Mutating a nanobody against the Frd2 domain-containing protein

The target is the Frd2 domain-containing protein: METGKTYVLDPAAKKRFIADCPDDNSRMVKLMEQHGSSFKVLDMCYIDGDYFVEKVEMKDGTILDSMDDADEYFELAEGEFRHFLEVDEDAPVVDTQTIHVQVNHKNAAEVIALIKATFGI

The starting nanobody, numbered sequentially rather than by an antibody scheme: QVQLQESGGGLVQPGGSLRLSCAASGRTFSSHAMGWFRQAPGKGREFVASISHNGGSTDYTDSVKGRFTISRDNAKNTMYLQMNNLKPEDTATYYCARALKKLQPLTERTAAHWGQGTQVTVSS

Computed backbone of the complex, before any changes:
């Protein structure tokens, strides 16, 4: 993950992401879904050999961070980054919305659901 | 912010037992490693024990292995230290701490968000 890039939870990785931290990551999945699912990374840090995402802007414009708000707490550890897909928001468009995701046999059905939700189809 | 409060300290004879508790506020308890440190008079704060966010990994300083057991109950936002076969050298103020970052191991370098401490005195 990189500051300024946009990401979304891979639908095929949702259960594995939750399993890493069941209580907190179940909440984080619901929180991301409430705010449009994709997010732009605003702040990261590097501490003791690992990267952490500390602040994001959700698709609906909501800012989430790792500060002390328990219900809106948002943080990703480097070991969790593997569950997320980069979304390219800079792609040229005839309309105003484009997504780019990597698709494989493990996530194809879930990516179809993501495409339908993104474009309202 | 997470706030931590220790309890269960006291005066005990050598060979006795105590159980320390660390109650945490907020939702970040279950996503972070926790641990115990202690400070004897005139000494620096030293690592005692640590436990991963889900309890799957524990670590102990050598002098307490086999006598102390760290545990946690994420439903109650509480961490415990069971101290058996206590010795005079275990006399110290015991502090609980949370790791600084999500899923980060707790070490001397990553310990943050300290409690106020609870006194343990092992007196012959």
């Amino acid at each position: 993950m990189e500051t300024g890039k946009t990401y979304v939870l891979d639908p095929a990785a949702k259960k594995r992401f939750i399993a890493d931290c069941p209580d907190d990551n179940s909440r984080m999945v619901k929180l991301m879904e409430q705010h449009g699912s994709s997010f732009k990374v605003l702040d990261m840090c590097y501490i003791d050999g690992d990267y952490f995402v500390e602040k994001v802007e959700m698709k609906d414009g909501t800012i989430l961070d790792s500060m002390d708000d328990a219900d809106e707490y948002f943080e990703l550890a480097e070991g969790e980054f593997r569950h997320f897909l980069e979304v390219d928001e800079d792609a040229p468009v005839v309309d105003t919305q484009t997504i780019h995701v990597q698709v494989n046999h493990k996530n194809a059905a879930e990516v179809i659901a993501l495409i339908k939700a993104t474009f309202g189809i | 912010q997470v706030q931590l409060q220790e309890s269960g300290g006291g005066l005990v004879q050598p060979g006795g037992s105590l159980r320390l508790s660390c109650a945490a506020s907020g939702r970040t308890f279950s996503s972070h490693a926790m641990g115990w440190f202690r400070q004897a008079p005139g000494k620096g704060r030293e690592f005692v024990a640590s436990i991963s966010h889900n309890g799957g990994s524990t670590d102990y300083t050598d002098s307490v292995k086999g006598r102390f057991t760290i545990s946690r109950d994420n439903a109650k936002n509480t961490m415990y230290l069971q101290m058996n076969n206590l010795k005079p050298e275990d006399t110290a103020t015991y502090y609980c701490a949370r790791a600084l970052k999500k899923l980060q191991p707790l070490t001397e370098r990553t310990a943050a968000h300290w409690g106020q401490g609870t006194q343990v005195t092992v007196s012959s």

Every structure and binding effect described here is a computational prediction, not a measurement.

1. The first mutant is K101R/L103F/R109D, all in CDR3. Binder K101 lies against target I47 and F52 and forms salt bridges with E54 and E75. L103 rests on target C21, A77 and E80, and R109 pairs with target D48. Relative to the starting design, our current lead, the mutations are predicted to disfavor complex formation. R101 adds contacts with target C45 and S66, while F103 trades target A77 for D20. D109 loses the salt bridge, and binder Q104 and T110 also disengage. Repulsion from target D48 is a plausible cause, though it is not isolated.

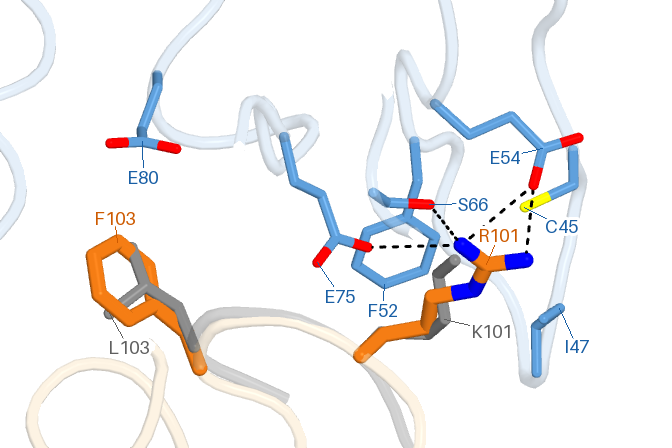
K101R and L103F, with old side chains in gray and new ones in orange, near target I47, F52, E54, E75 and E80 in blue. The close-ups each come from a single predicted structure, whose polar contacts are dashed; the text goes by what most predictions agree on, which may be fewer bonds.

2. R27F/S30N alters CDR1. Binder R27 lies on target A70 and pairs with D71, while S30 only grazes target C21, D23 and D24. When you put R27F/S30N into the binder, predicted affinity falls sharply. N30 gains a hydrogen bond to target D23, but F27 finds no lasting partner and binder T28 leaves target Y73. An uncharged ring probably cannot replace arginine beside this acidic loop.

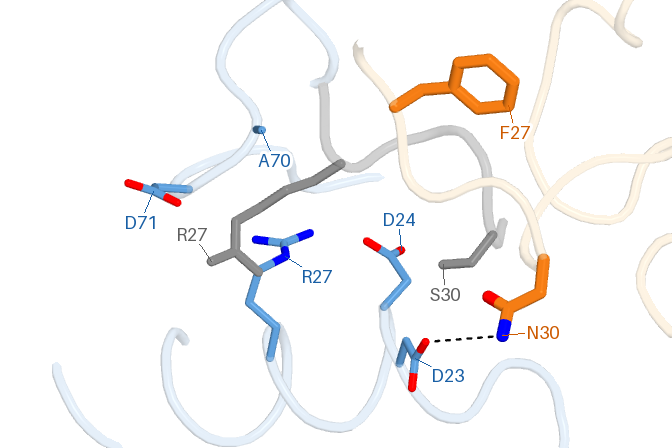
R27F and S30N near target D23, D24, A70 and D71.

3. R27P/S31T/T110F replaces the same arginine along with S31, which sits against target D24, and T110, which sits against target D48. The combination greatly weakens predicted binding. No reliable bound arrangement emerges, so there are no new contacts to read. Proline removes the charge that pairs with target D71 and restricts the backbone, either of which could matter.

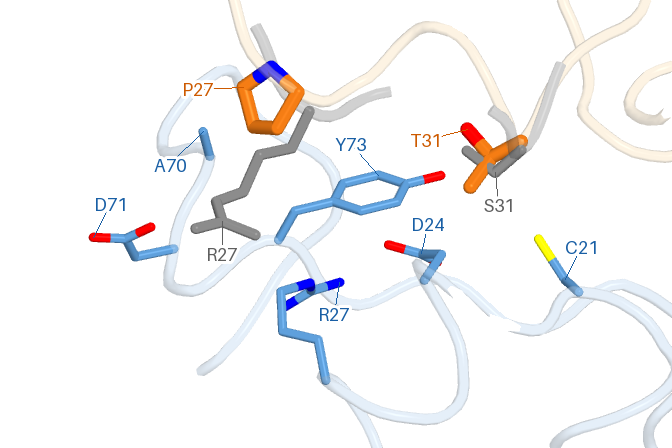
R27P and S31T overlaid on the current lead's pose, near target D24, A70, D71 and Y73.

4. R27M/S31M puts methionine in place of the binder's partners for target D71 and D24. In silico, it should lower affinity substantially. The binder cannot be placed with confidence. Methionine is long and flexible but cannot form a salt bridge, so it is likely a poor match for these aspartates.

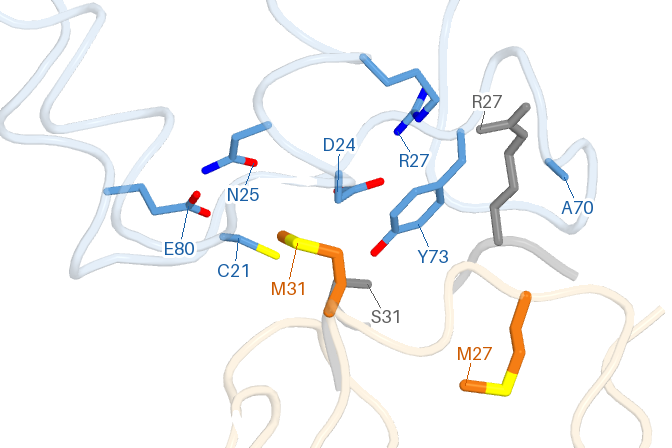
R27M and S31M overlaid on the current lead's pose, near target D24, A70 and Y73.

5. R27A/S30D/K102A combines changes at binder R27 and the lightly engaged S30 with one in CDR3. There, K102 forms salt bridges with target D24 and E80, hydrogen bonds with N25, and both packs and hydrogen bonds with E75. Swapped into the current lead, these changes severely impair modelled binding. The resulting geometry is too uncertain to interpret, but removing two positive charges and adding a negative one probably suits this acidic surface badly.

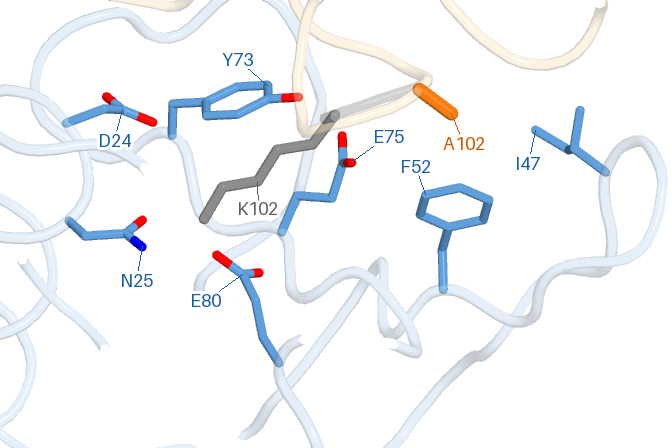
K102A near target D24, N25, E75 and E80.

6. S31R/L100R introduces arginines where S31 meets target D24 and L100 brushes target I47. For this variant, binding is expected to deteriorate markedly. No dependable complex is found, so contacts cannot explain the result. Extra positive charge is apparently not enough, even against an acidic target; the long side chains presumably also need room and a well-placed partner.

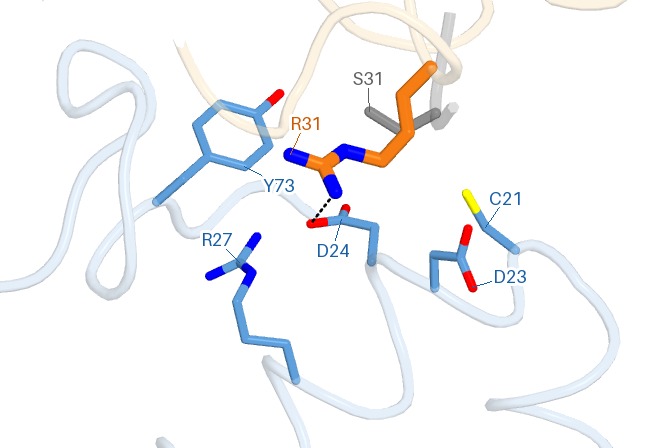
S31R near target C21, D23, D24 and Y73.

7. H53W/L100E/K101R extends the changes to CDR2, where H53 hydrogen bonds to the backbone of target D20 and leans on C21. L100 skims target I47, and K101 bridges target E54 and E75. Relative to the current lead, the mutations seem to leave predicted complex formation about the same, and they are not kept. W53 loses the hydrogen bond but spreads over target D20, C21 and P22. E100 stays peripheral, R101 keeps both salt bridges and adds target C45, and binder T28 reaches target D69. The effects may be small, or they may cancel.

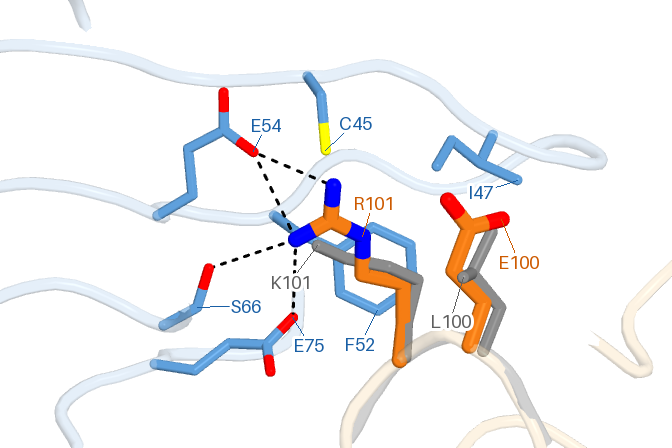
K101R and L100E near target C45, I47, F52, E54 and E75.

8. H53G/L100A/L103S shrinks H53 and L103, which both touch target C21, and L100 at the edge of target I47. When you put these mutations into the binder, computed affinity falls steeply. The binder shifts, G53 has no stable contact, and A100 only grazes target D24. S103 meets target F52 and hydrogen bonds with E75, while binder K101 comes off target I47 and F52. The larger side chains may be needed to hold the binder in register.

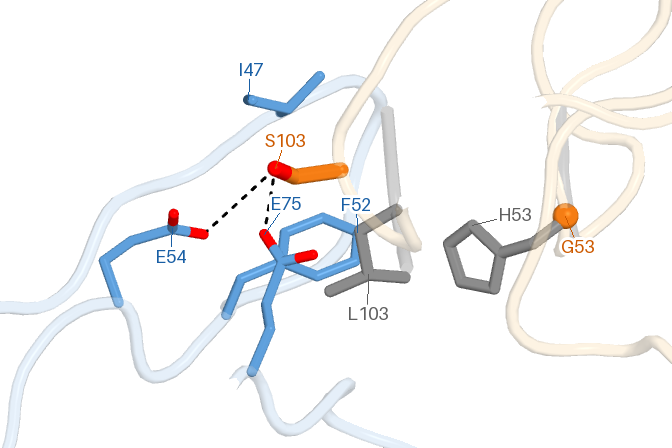
L103S and H53G, with the old binder overlaid on the new pose and target I47, F52, E54 and E75 drawn.

9. K102N/L103F changes the lysine that spans target D24 and E80 and the leucine on target C21, A77 and E80. The pair strongly weakens predicted binding, and no trustworthy placement results. Asparagine can hydrogen bond, but it probably lacks the reach, as well as the charge, to link two acids on separate helical segments.

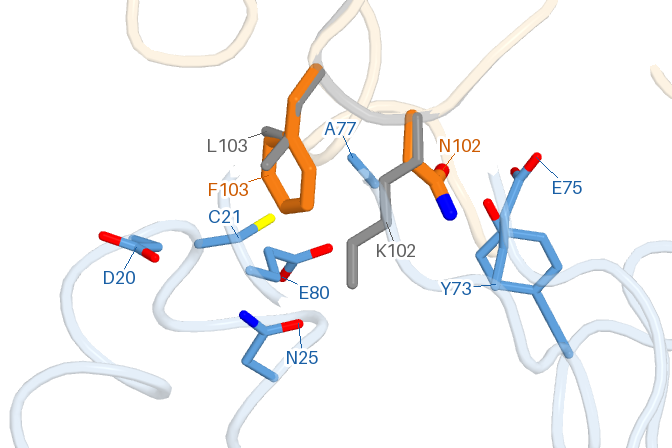
K102N and L103F overlaid on the current lead's pose, near target C21, N25, E75, A77 and E80.

10. L103F/Q104G replaces the same leucine and removes the Q104 side chain from target F52. In silico, this should lower affinity considerably. F103 keeps leucine's partners and adds target D20, but G104 makes no lasting contact. Binder H53 loses its hydrogen bond to target D20, K102 its salt bridge with target D24, and T110 its contact with target D48. The ring may displace its neighbors, or glycine may loosen the loop.

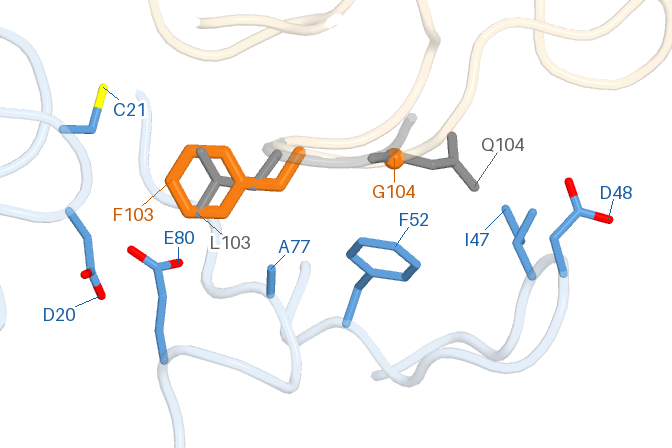
L103F and Q104G near target D20, C21, F52, A77 and E80.

11. Q104I/R109Y changes the glutamine on target F52 and the arginine paired with target D48. Swapped into the current lead, it impairs predicted binding. I104 still rests on target F52 and binder K102 picks up target L76, but Y109 holds no stable contact. The lost salt bridge is the likeliest cost, in keeping with mutant 1.

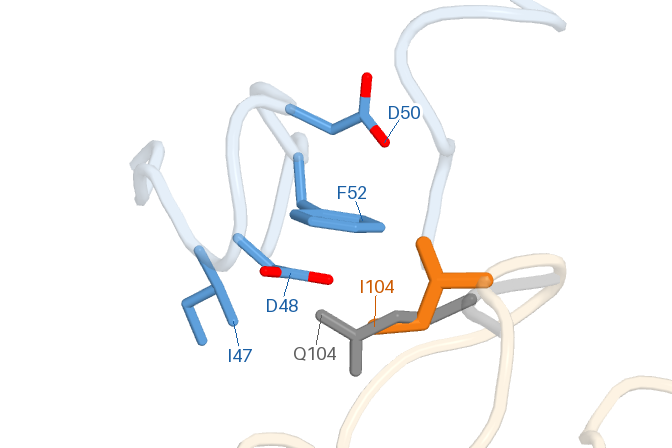
Q104I near target I47, D48, D50 and F52.

12. H53W/L100E/P105T revisits H53, on target D20 and C21, and L100, beside target I47. P105 has no consistent target contact. For this variant, modelled binding probably deteriorates. W53 covers target C21 and P22, E100 remains marginal, T105 stays unengaged, and binder Q104 slips off target F52. Proline may help shape CDR3, but this mutant also lacks the K101R of mutant 7, so the comparison does not isolate P105T.

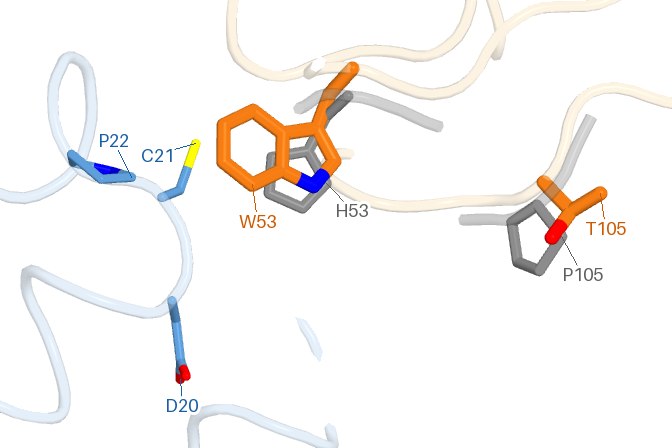
H53W and P105T, with target D20, C21 and P22.

13. H32I/K102S replaces H32, which lightly touches target Y73 and E75, and K102, which engages target D24, N25, E75 and E80. Relative to the current lead, it is predicted to strongly disfavor complex formation. The binder's position is left unresolved. Serine is short and neutral, so loss of the lysine's network is the natural suspect, although H32I may contribute.

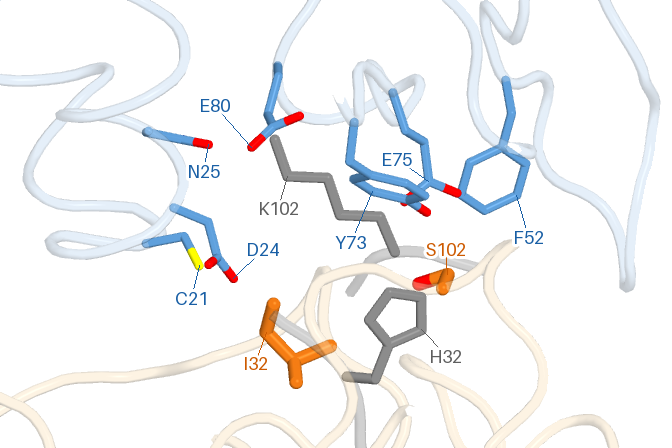
K102S and H32I overlaid on the current lead's pose, near target D24, N25, Y73, E75 and E80.

14. R27F/K102W places aromatic rings where binder R27 pairs with target D71 and binder K102 with target D24 and E80. When you put both into the binder, expected affinity drops a long way. No convincing bound structure appears. Bulk seems to be no substitute for positive charge at these sites.

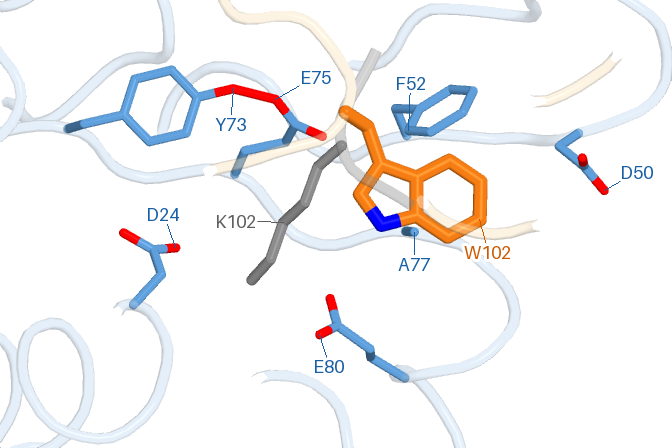
K102W near target D24, Y73, E75 and E80.

15. H53F/K101R changes the histidine on target D20 and C21 and the lysine that lies on target I47 and F52 and pairs with E54 and E75. The combination improves predicted binding and becomes the current lead. F53 stays on target C21 without the backbone hydrogen bond. R101 keeps lysine's partners, packs against target C45 and hydrogen bonds to S66. Arginine's broad guanidinium group can serve several acceptors at once, which may explain the gain. Mutants 1 and 7 also carry it, however, so the accompanying mutations matter.

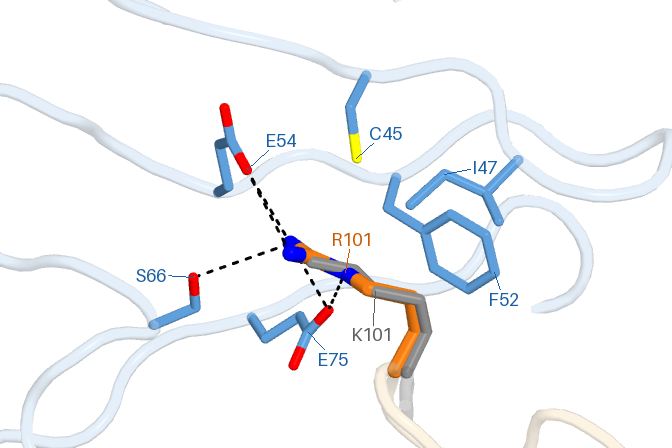
K101R near target C45, I47, F52, E54, S66 and E75.

16. G26W/F53L/L100F is built on this new lead, in which G26 grazes target D69, F53 rests on target C21 and L100 now packs against target I47. In silico, it should lower affinity greatly. W26 lies on target D69 and F100 on target C45, I47, F52, S66 and E75, but L53 disengages. The binder shifts, bringing its V2 to target M67 and its R98 to target S66, while CDR1 loses packing on target D71, Y73 and D24. The new aromatic contacts appear to come at the expense of the overall fit.

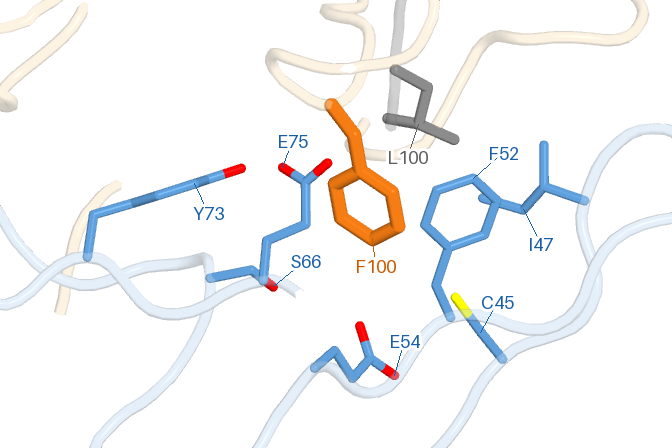
L100F near target C45, I47, F52, S66 and E75.

17. L100E/K102R/Q104M also starts from the H53F/K101R lead. L100 rests on target I47, Q104 rests on target F52, and K102 engages target C21, D24, N25, E75 and E80. Swapped into the current lead, these changes boost predicted binding and are kept. R102 preserves the salt bridges and hydrogen bonds, and exchanges packing on target C21 and E80 for Y73. M104 spans target I47 and F52, E100 stays on I47, and the backbones of binder R27 and T28 gain hydrogen bonds to target D69. Retaining the charge while covering more hydrophobic surface probably helps, though no single mutation can be credited.

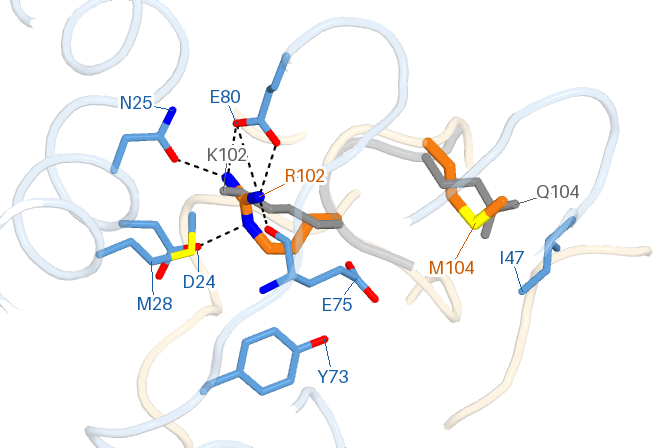
K102R and Q104M near target D24, N25, I47, Y73, E75 and E80.

The best design carries H53F/L100E/K101R/K102R/Q104M and is predicted to bind far better than the starting nanobody: QVQLQESGGGLVQPGGSLRLSCAASGRTFSSHAMGWFRQAPGKGREFVASISFNGGSTDYTDSVKGRFTISRDNAKNTMYLQMNNLKPEDTATYYCARAERRLMPLTERTAAHWGQGTQVTVSS

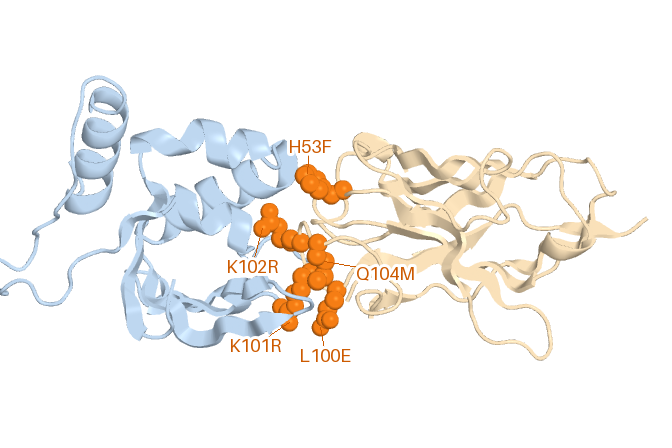
The whole final complex, with the target in pale blue, the binder in pale orange and the side chains that differ from the start as orange spheres.

Against this target, the predictions favor long, positively charged side chains at particular positions. In the best design, binder R102 links target D24 and E80, binder R101 links target E54 and E75, binder R27 pairs with target D71, and binder R109 with target D48. Binder R98 adds a salt bridge with target D69. Lysine serves at 101 and 102, but arginine appears at each in an improved combination.

Around these charges, the predictions favor hydrophobic packing that preserves the binder's position: phenylalanine at 53 and leucine at 103 against target C21, and methionine at 104 across target I47 and F52. Small polar residues at 28 and 31 fit beside target D24, and position 100 can accept glutamate.

The changes to avoid are removing the positive charge at binder positions 27, 102 or 109, enlarging 31, shrinking 53, and putting phenylalanine at 100 or 103. Each occurs only in mutants with weaker predicted binding, although always alongside other mutations, so the individual effects remain inferences.